# Mutational analysis of a nanobody designed against MsrB

Target, bacterial peptide methionine sulfoxide reductase MsrB: MDKIVKSDEEWRRELSPEAYRITRQHGTERPFSNDRFPKAPGTFRCVACGLPLFDAATKYDSGSGWPSFWKPLSEQVVEETEDRSLGMVRTEVHCARCESHLGHVFPDGPEPTGLRYCINGAALRFEPASESRT

Starting nanobody binder, numbered sequentially along the chain: QVQLVESGGGLVQAGGSLRLSCGASGTISSIHAMGWYRQASGKQRELVASIMRTGNPYYADSVKGRFTISRDNAKNTVYLQMNSLKPEDTAVYYCKAVLWESSGRNPYWGQGTQVTVSS

The predicted pose of the binder on its target:
Amino acid sequence: MDKIVKSDEEWRRELSPEAYRITRQHGTERPFSNDRFPKAPGTFRCVACGLPLFDAATKYDSGSGWPSFWKPLSEQVVEETEDRSLGMVRTEVHCARCESHLGHVFPDGPEPTGLRYCINGAALRFEPASESRT
Amino acid sequence: QVQLVESGGGLVQAGGSLRLSCGASGTISSIHAMGWYRQASGKQRELVASIMRTGNPYYADSVKGRFTISRDNAKNTVYLQMNSLKPEDTAVYYCKAVLWESSGRNPYWGQGTQVTVSS
Repeated sequence: MDKIVKSDEEWRRELSPEAYRITRQHGTERPFSNDRFPKAPGTFRCVACGLPLFDAATKYDSGSGWPSFWKPLSEQVVEETEDRSLGMVRTEVHCARCESHLGHVFPDGPEPTGLRYCINGAALRFEPASESRT
Repeated sequence: QVQLVESGGGLVQAGGSLRLSCGASGTISSIHAMGWYRQASGKQRELVASIMRTGNPYYADSVKGRFTISRDNAKNTVYLQMNSLKPEDTAVYYCKAVLWESSGRNPYWGQGTQVTVSS
């Protein structure tokens, strides 16, 4: 996938302060702060670059207070790296196109994958299926 | 084709230990996560333990402190060390692997291995 590379100044200009902090500065939102998306068919896109990341059909209520998905749209839309911050080992998840930080993935999710993609809501933009018509 | 083969099951007395192994073979580019599920007779299959490629583990509450999951990424193998076994741990244990494939994160299952814990 071709990467999008922008200066820090360009990202600061294009993103809200919260989205910038989360996606570019590896911030984490408080639980239950940004999970008010419609429960409707549609696509969750990277807030920074618009890449389609998750299908609404894979979203579920994990009880964690963050948007949770049991898989991404494809293997090509996210990348994962080791994160040893905070005295623990976690798997960080970021957008494959613009490298925006999204959240973490855990192995305690539901079938079929057993994965929980725990994503900051401020890193996502929801596009309802009704709005994708052209 | 991906195949998962479990080994290490058997009969053991309560308080004993077993070590399960599961190796993945076939055309494998990369395994995202591996884990162990179990199914006792007449019950639904349940997650026992799982582990990310990075080594990040999860344990069901019923096995925390008694079971240890580990993996050898070079051998595409996951292990479950089961200590302080109880009769309630009696089940068929299934290995699961979730692979990074172009079609997504796809799960694969082993055939299962019986663990029987006698009182």

All structures and binding effects described here were computed, and none was measured experimentally.

## CDR2 and the target surface around T91

With T54→L, in the binder's CDR2, predicted association with the target seemed to hold, and the starting design remained the current lead. The threonine had hydrogen-bonded to target T91 and packed against target E82, whereas the leucine lay against target E80 and T81. Elsewhere, binder R45 lost its salt bridge to target E111, binder K96 its hydrogen bond to the target P112 backbone, and binder R105 its contact with target E75. The new packing may have offset these losses.

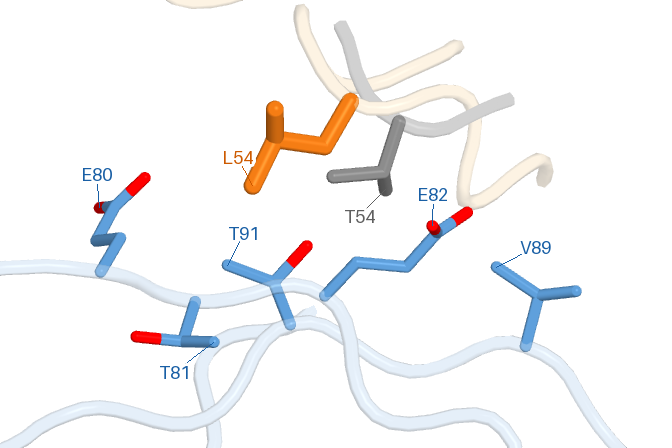
T54→L near target E80, T81, E82 and T91, with the old side chain in gray, the new one in orange and target residues in blue. Throughout, dashed lines are the polar contacts of just the one model drawn; only those that persist from model to model count as bonds in the text.

Introducing N56→T into CDR2 was predicted to tighten binding, and this variant became the current lead. The asparagine had donated a hydrogen bond to the backbone of target V89. The threonine kept that bond, added hydrogen bonds to the backbone and side chain of target T91, and packed against target V89 and R90. A short, branched side chain bearing a hydroxyl appeared well matched to this stretch of the target. The gain came even though binder R105 lost its salt bridge to target E80 and its packing against target E75 and L115.

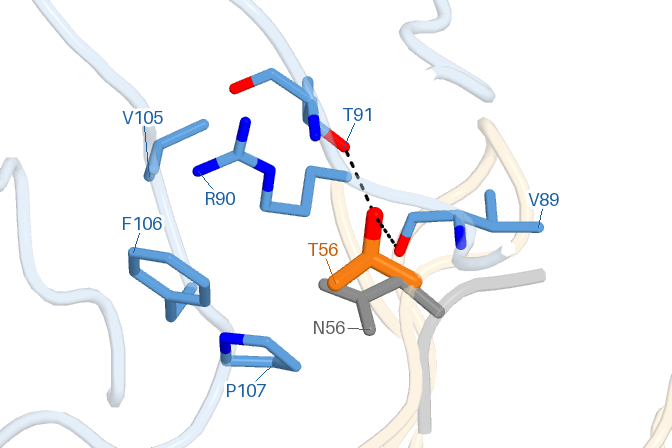
N56→T beside target V89, R90 and T91.

Relative to the current lead, the CDR2 mutation G55→Y was computed to bind far worse. The glycine had only grazed target V89, and the tyrosine variant could not be placed on the target with confidence. So marginal an original contact did not explain the size of the loss.

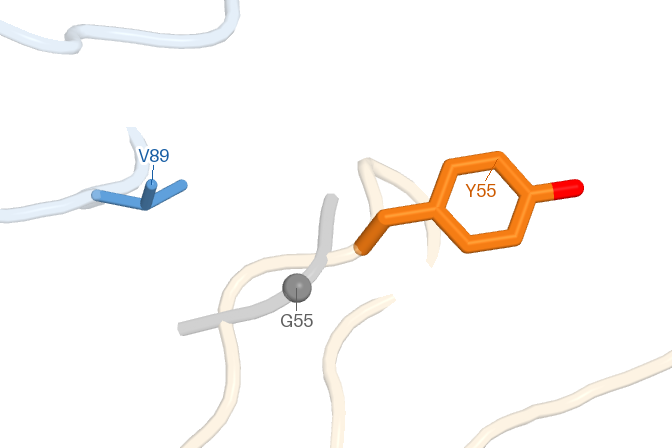
G55→Y near target V89.

Modeling suggested that, upon T54→S, the binder lost much of its affinity. In the current lead, T54 both hydrogen-bonded to and packed against target T91, but the serine variant yielded no reliable complex. Serine keeps the hydroxyl of threonine and lacks its methyl group. Since leucine had been tolerated, albeit before N56→T, nonpolar bulk may have mattered more here than the hydroxyl alone.

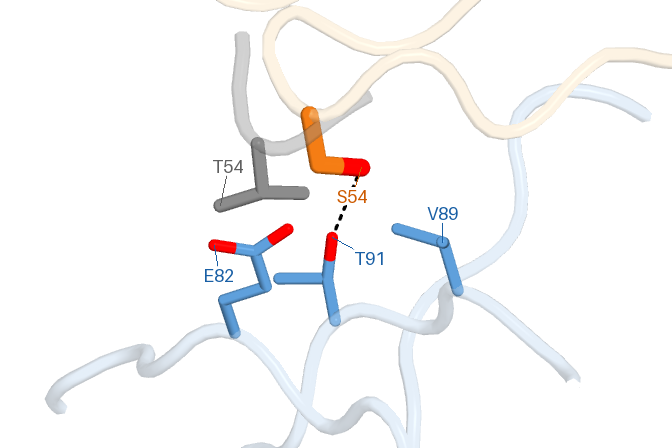
T54→S near target E82, V89 and T91.

## CDR2 and the target's V105–P107 patch

Swapping in M52→L gave a stronger predicted binder, which became the current lead and retained N56→T. The methionine, in CDR2, had rested on target V105, P107 and L115. The leucine kept V105 and P107 and exchanged L115 for T91, while binder S50 ceased to pack against target P107. Both side chains suit a largely hydrophobic patch, but the shorter, less flexible leucine may have fitted it more closely and given up less freedom on binding.

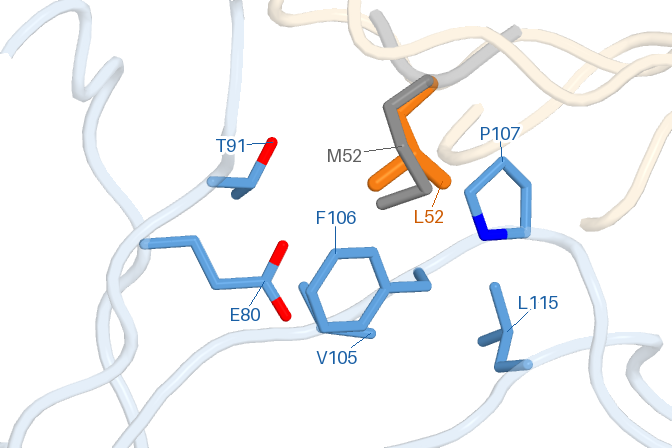
M52→L among target T91, V105, P107 and L115.

For the I51→N variant, the modeled interface bound worse, and the mutation was set aside. Isoleucine and asparagine alike made only glancing contact with target P107, so the contacts did not account for the change. This residue at the base of CDR2 usually points into the nanobody core, where a polar amide might have supported the loop less well.

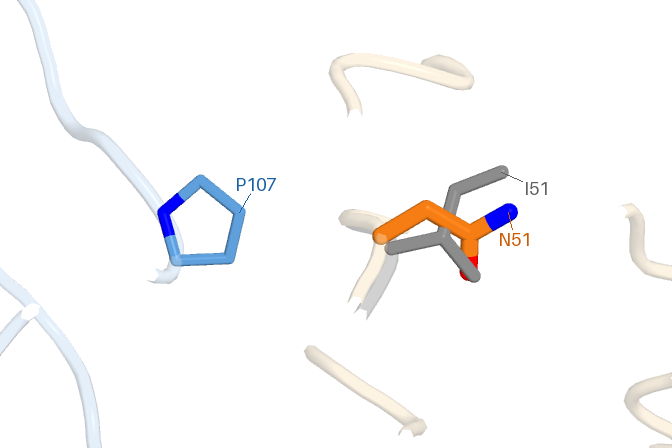
I51→N near target P107.

With L52→D, predicted association deteriorated sharply. The leucine's packing against target T91, V105 and P107 gave way to a model with no dependable binding geometry. Aspartate is branched much like leucine, but burying its charge against this mostly nonpolar surface would strip away water with little compensation, a likely cause of the loss.

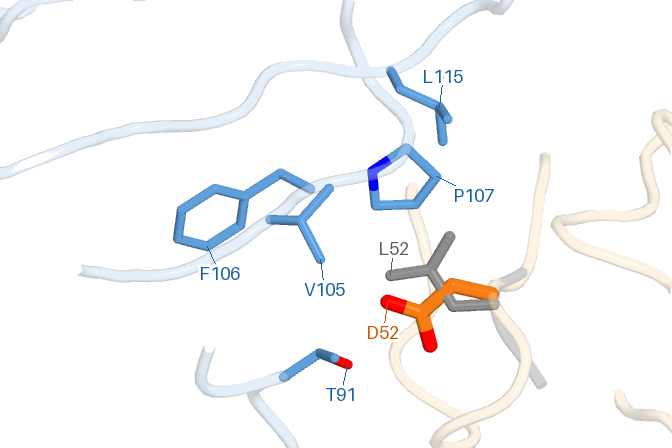
L52→D, with the variant laid onto the earlier design's pose, near target T91, V105, P107 and L115.

Introducing L52→Y was expected to make binding much weaker. The placement of the binder became uncertain, so no new contacts could be assigned. The site formed by target T91, V105 and P107 had accepted methionine and leucine, and a rigid aromatic ring may have been too large or the wrong shape for it.

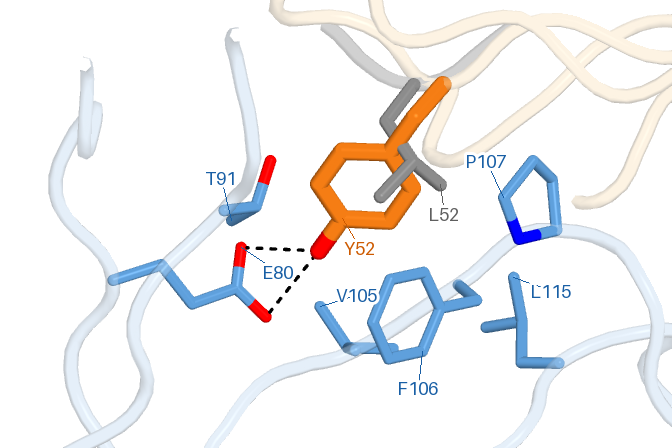
L52→Y near target E80, T91, V105 and P107.

Compared with the current lead, L52→G was also far worse in predicted binding, and no credible complex emerged. Glycine removed the side chain that had covered target T91, V105 and P107, and may have loosened the backbone as well. Together, the substitutions at binder position 52 suggested a need for a medium-sized, nonaromatic hydrophobic residue. The leucine was kept.

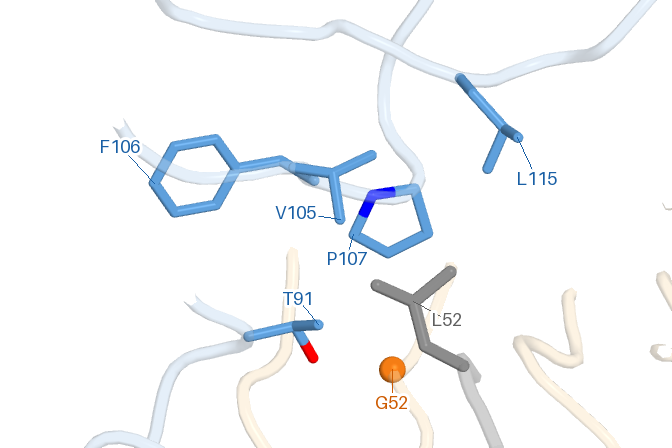
L52→G near target T91, V105 and P107.

## The CDR2 turn and CDR3

Modeling suggested that, upon G55→W, the binder roughly retained its affinity, and the current lead was unchanged. Where the glycine had brushed target V89, the tryptophan brushed both V89 and E82 without packing firmly on either. Binder H32, in CDR1, gained packing against target E80. Tolerance of so large a residue argued against size alone as the reason for the G55→Y result. The two were tested on either side of M52→L, and the contacts left their difference unexplained.

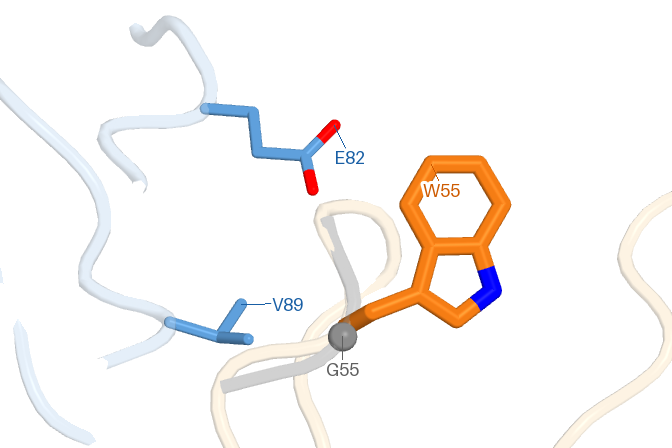
G55→W near target E82 and V89.

Swapping in R105→L, in CDR3, produced a stronger predicted binder, and this variant became the current lead, carrying N56→T and M52→L with it. The arginine had formed a salt bridge with target E80 in the starting design, but by this stage it had no persistent contact with the target. The leucine packed against target K71 and T113, presumably using their nonpolar portions.

Other contacts shifted too. Binder H32 gained packing against target E80 and a hydrogen bond to target Y117, and binder K96 gained a hydrogen bond to the target P112 backbone, while binder W100 lost contact with target E80. Replacing an unpaired, flexible charge with a compact hydrophobic group may have helped both directly and by letting neighboring residues settle.

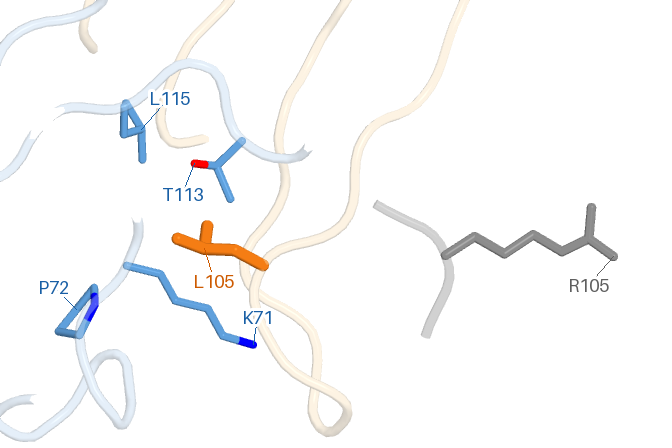
R105→L, with the old binder laid onto the new pose, near target K71, P72, T113 and L115.

## CDR2 beside target V89, T91 and P107

For the T56→G variant, the modeled interface bound far worse. In the current lead, the threonine hydrogen-bonded to both the backbone and the side chain of target T91. The glycine lost these bonds and made only slight contact with target V89. This supported the inference that binder position 56 anchored CDR2 to the target strand, although added backbone flexibility could also have contributed.

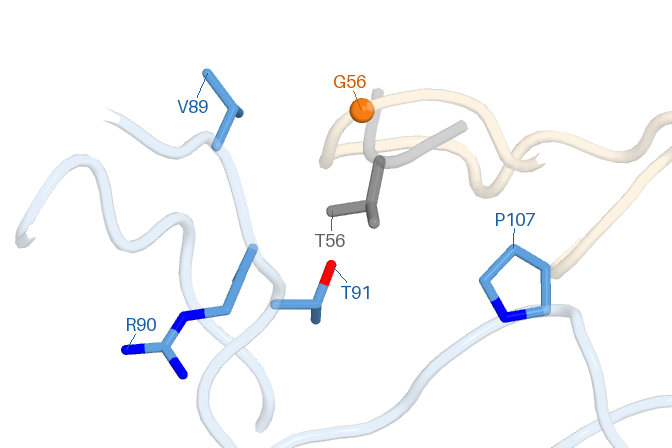
T56→G near target V89, R90 and T91.

With P57→T, in CDR2, predicted association appeared essentially unchanged, and the mutation was not carried forward. Proline and threonine each lay at the fringe of target P107. Neither the proline's rigid ring nor the threonine's hydroxyl seemed to offer an advantage at this peripheral position.

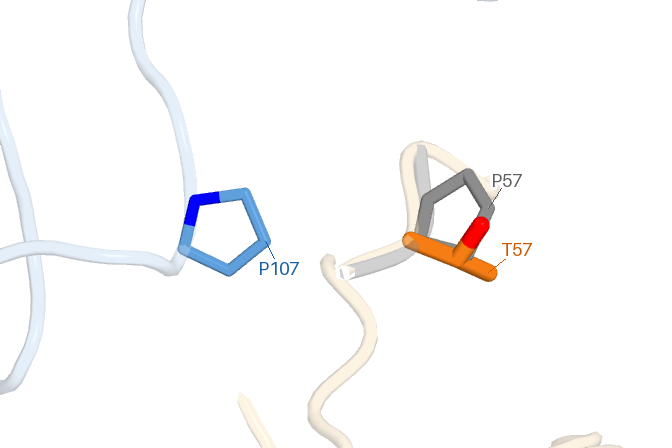
P57→T near target P107.

Introducing T56→L was predicted to weaken binding greatly. The leucine packed against target V89 and P107, but the threonine's hydrogen bonds to target T91 disappeared. Hydrophobic contact apparently could not replace them. Of the residues tried at binder position 56, asparagine and threonine both hydrogen-bonded to the target, and threonine, which reached T91, fared best.

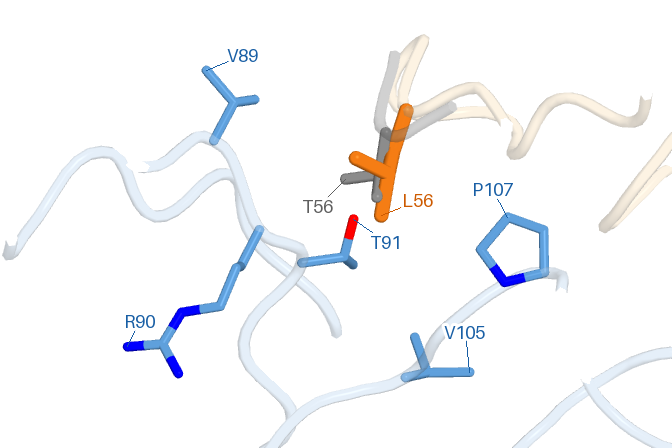
T56→L near target V89, T91 and P107.

Relative to the current lead, which now included R105→L, a repeat of L52→Y was computed to bind far worse. The leucine had again been seated on target T91, V105 and P107, and the tyrosine variant again had no well-defined position on the target. The change in CDR3 therefore did not rescue this mutation, consistent with a local mismatch of shape.

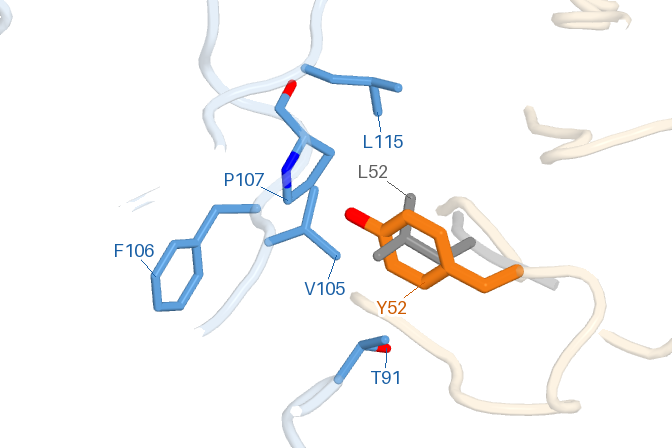
L52→Y near target T91, V105, P107 and L115.

## The interface as a whole

The best design was N56→T/M52→L/R105→L. It was predicted to bind far better than the starting nanobody, and its interface was modeled with confidence.

Sequence of this design: QVQLVESGGGLVQAGGSLRLSCGASGTISSIHAMGWYRQASGKQRELVASILRTGTPYYADSVKGRFTISRDNAKNTVYLQMNSLKPEDTAVYYCKAVLWESSGLNPYWGQGTQVTVSS

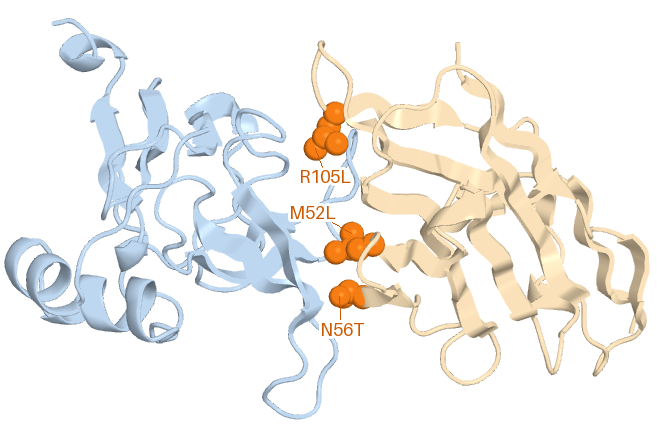
The final complex, with the target in pale blue, the binder in pale orange and the side chains that differ from the start as orange spheres.

The predictions favored a binder whose CDR2 combined hydrophobic packing with hydrogen bonding around target T91. Binder position 52 was best served by leucine, lying on target T91, V105 and P107, and position 56 by threonine, bonded to the backbone and side chain of T91. Position 54 appeared to need some nonpolar bulk, with threonine also supplying a hydrogen bond to T91. In CDR3, leucine at position 105, against target K71 and T113, was preferred to an arginine without a steady partner.

Other binder residues completed the modeled interface but were not mutated, so their preferences remained untested. S30 hydrogen-bonded to target E75, H32 to target E80 and Y117, Y37 to target E111, and S50 to the target P107 backbone. K96 formed a salt bridge with target E111 and a hydrogen bond to the target P112 backbone. Y58 packed on target P107 and D108, V98 on target T113, W100 on target P72, S74 and E75, and the binder's own P107 on target P112.

The predictions disfavored aspartate, tyrosine or glycine at binder position 52, serine at 54, glycine or leucine at 56 and, less severely, asparagine at 51. The peripheral positions 55 and 57 offered no gain from the residues tried, and tyrosine at 55 carried a large predicted penalty. Overall, the models favored compact aliphatic side chains against this target's nonpolar surfaces and a short hydrogen-bonding side chain against its strand at T91.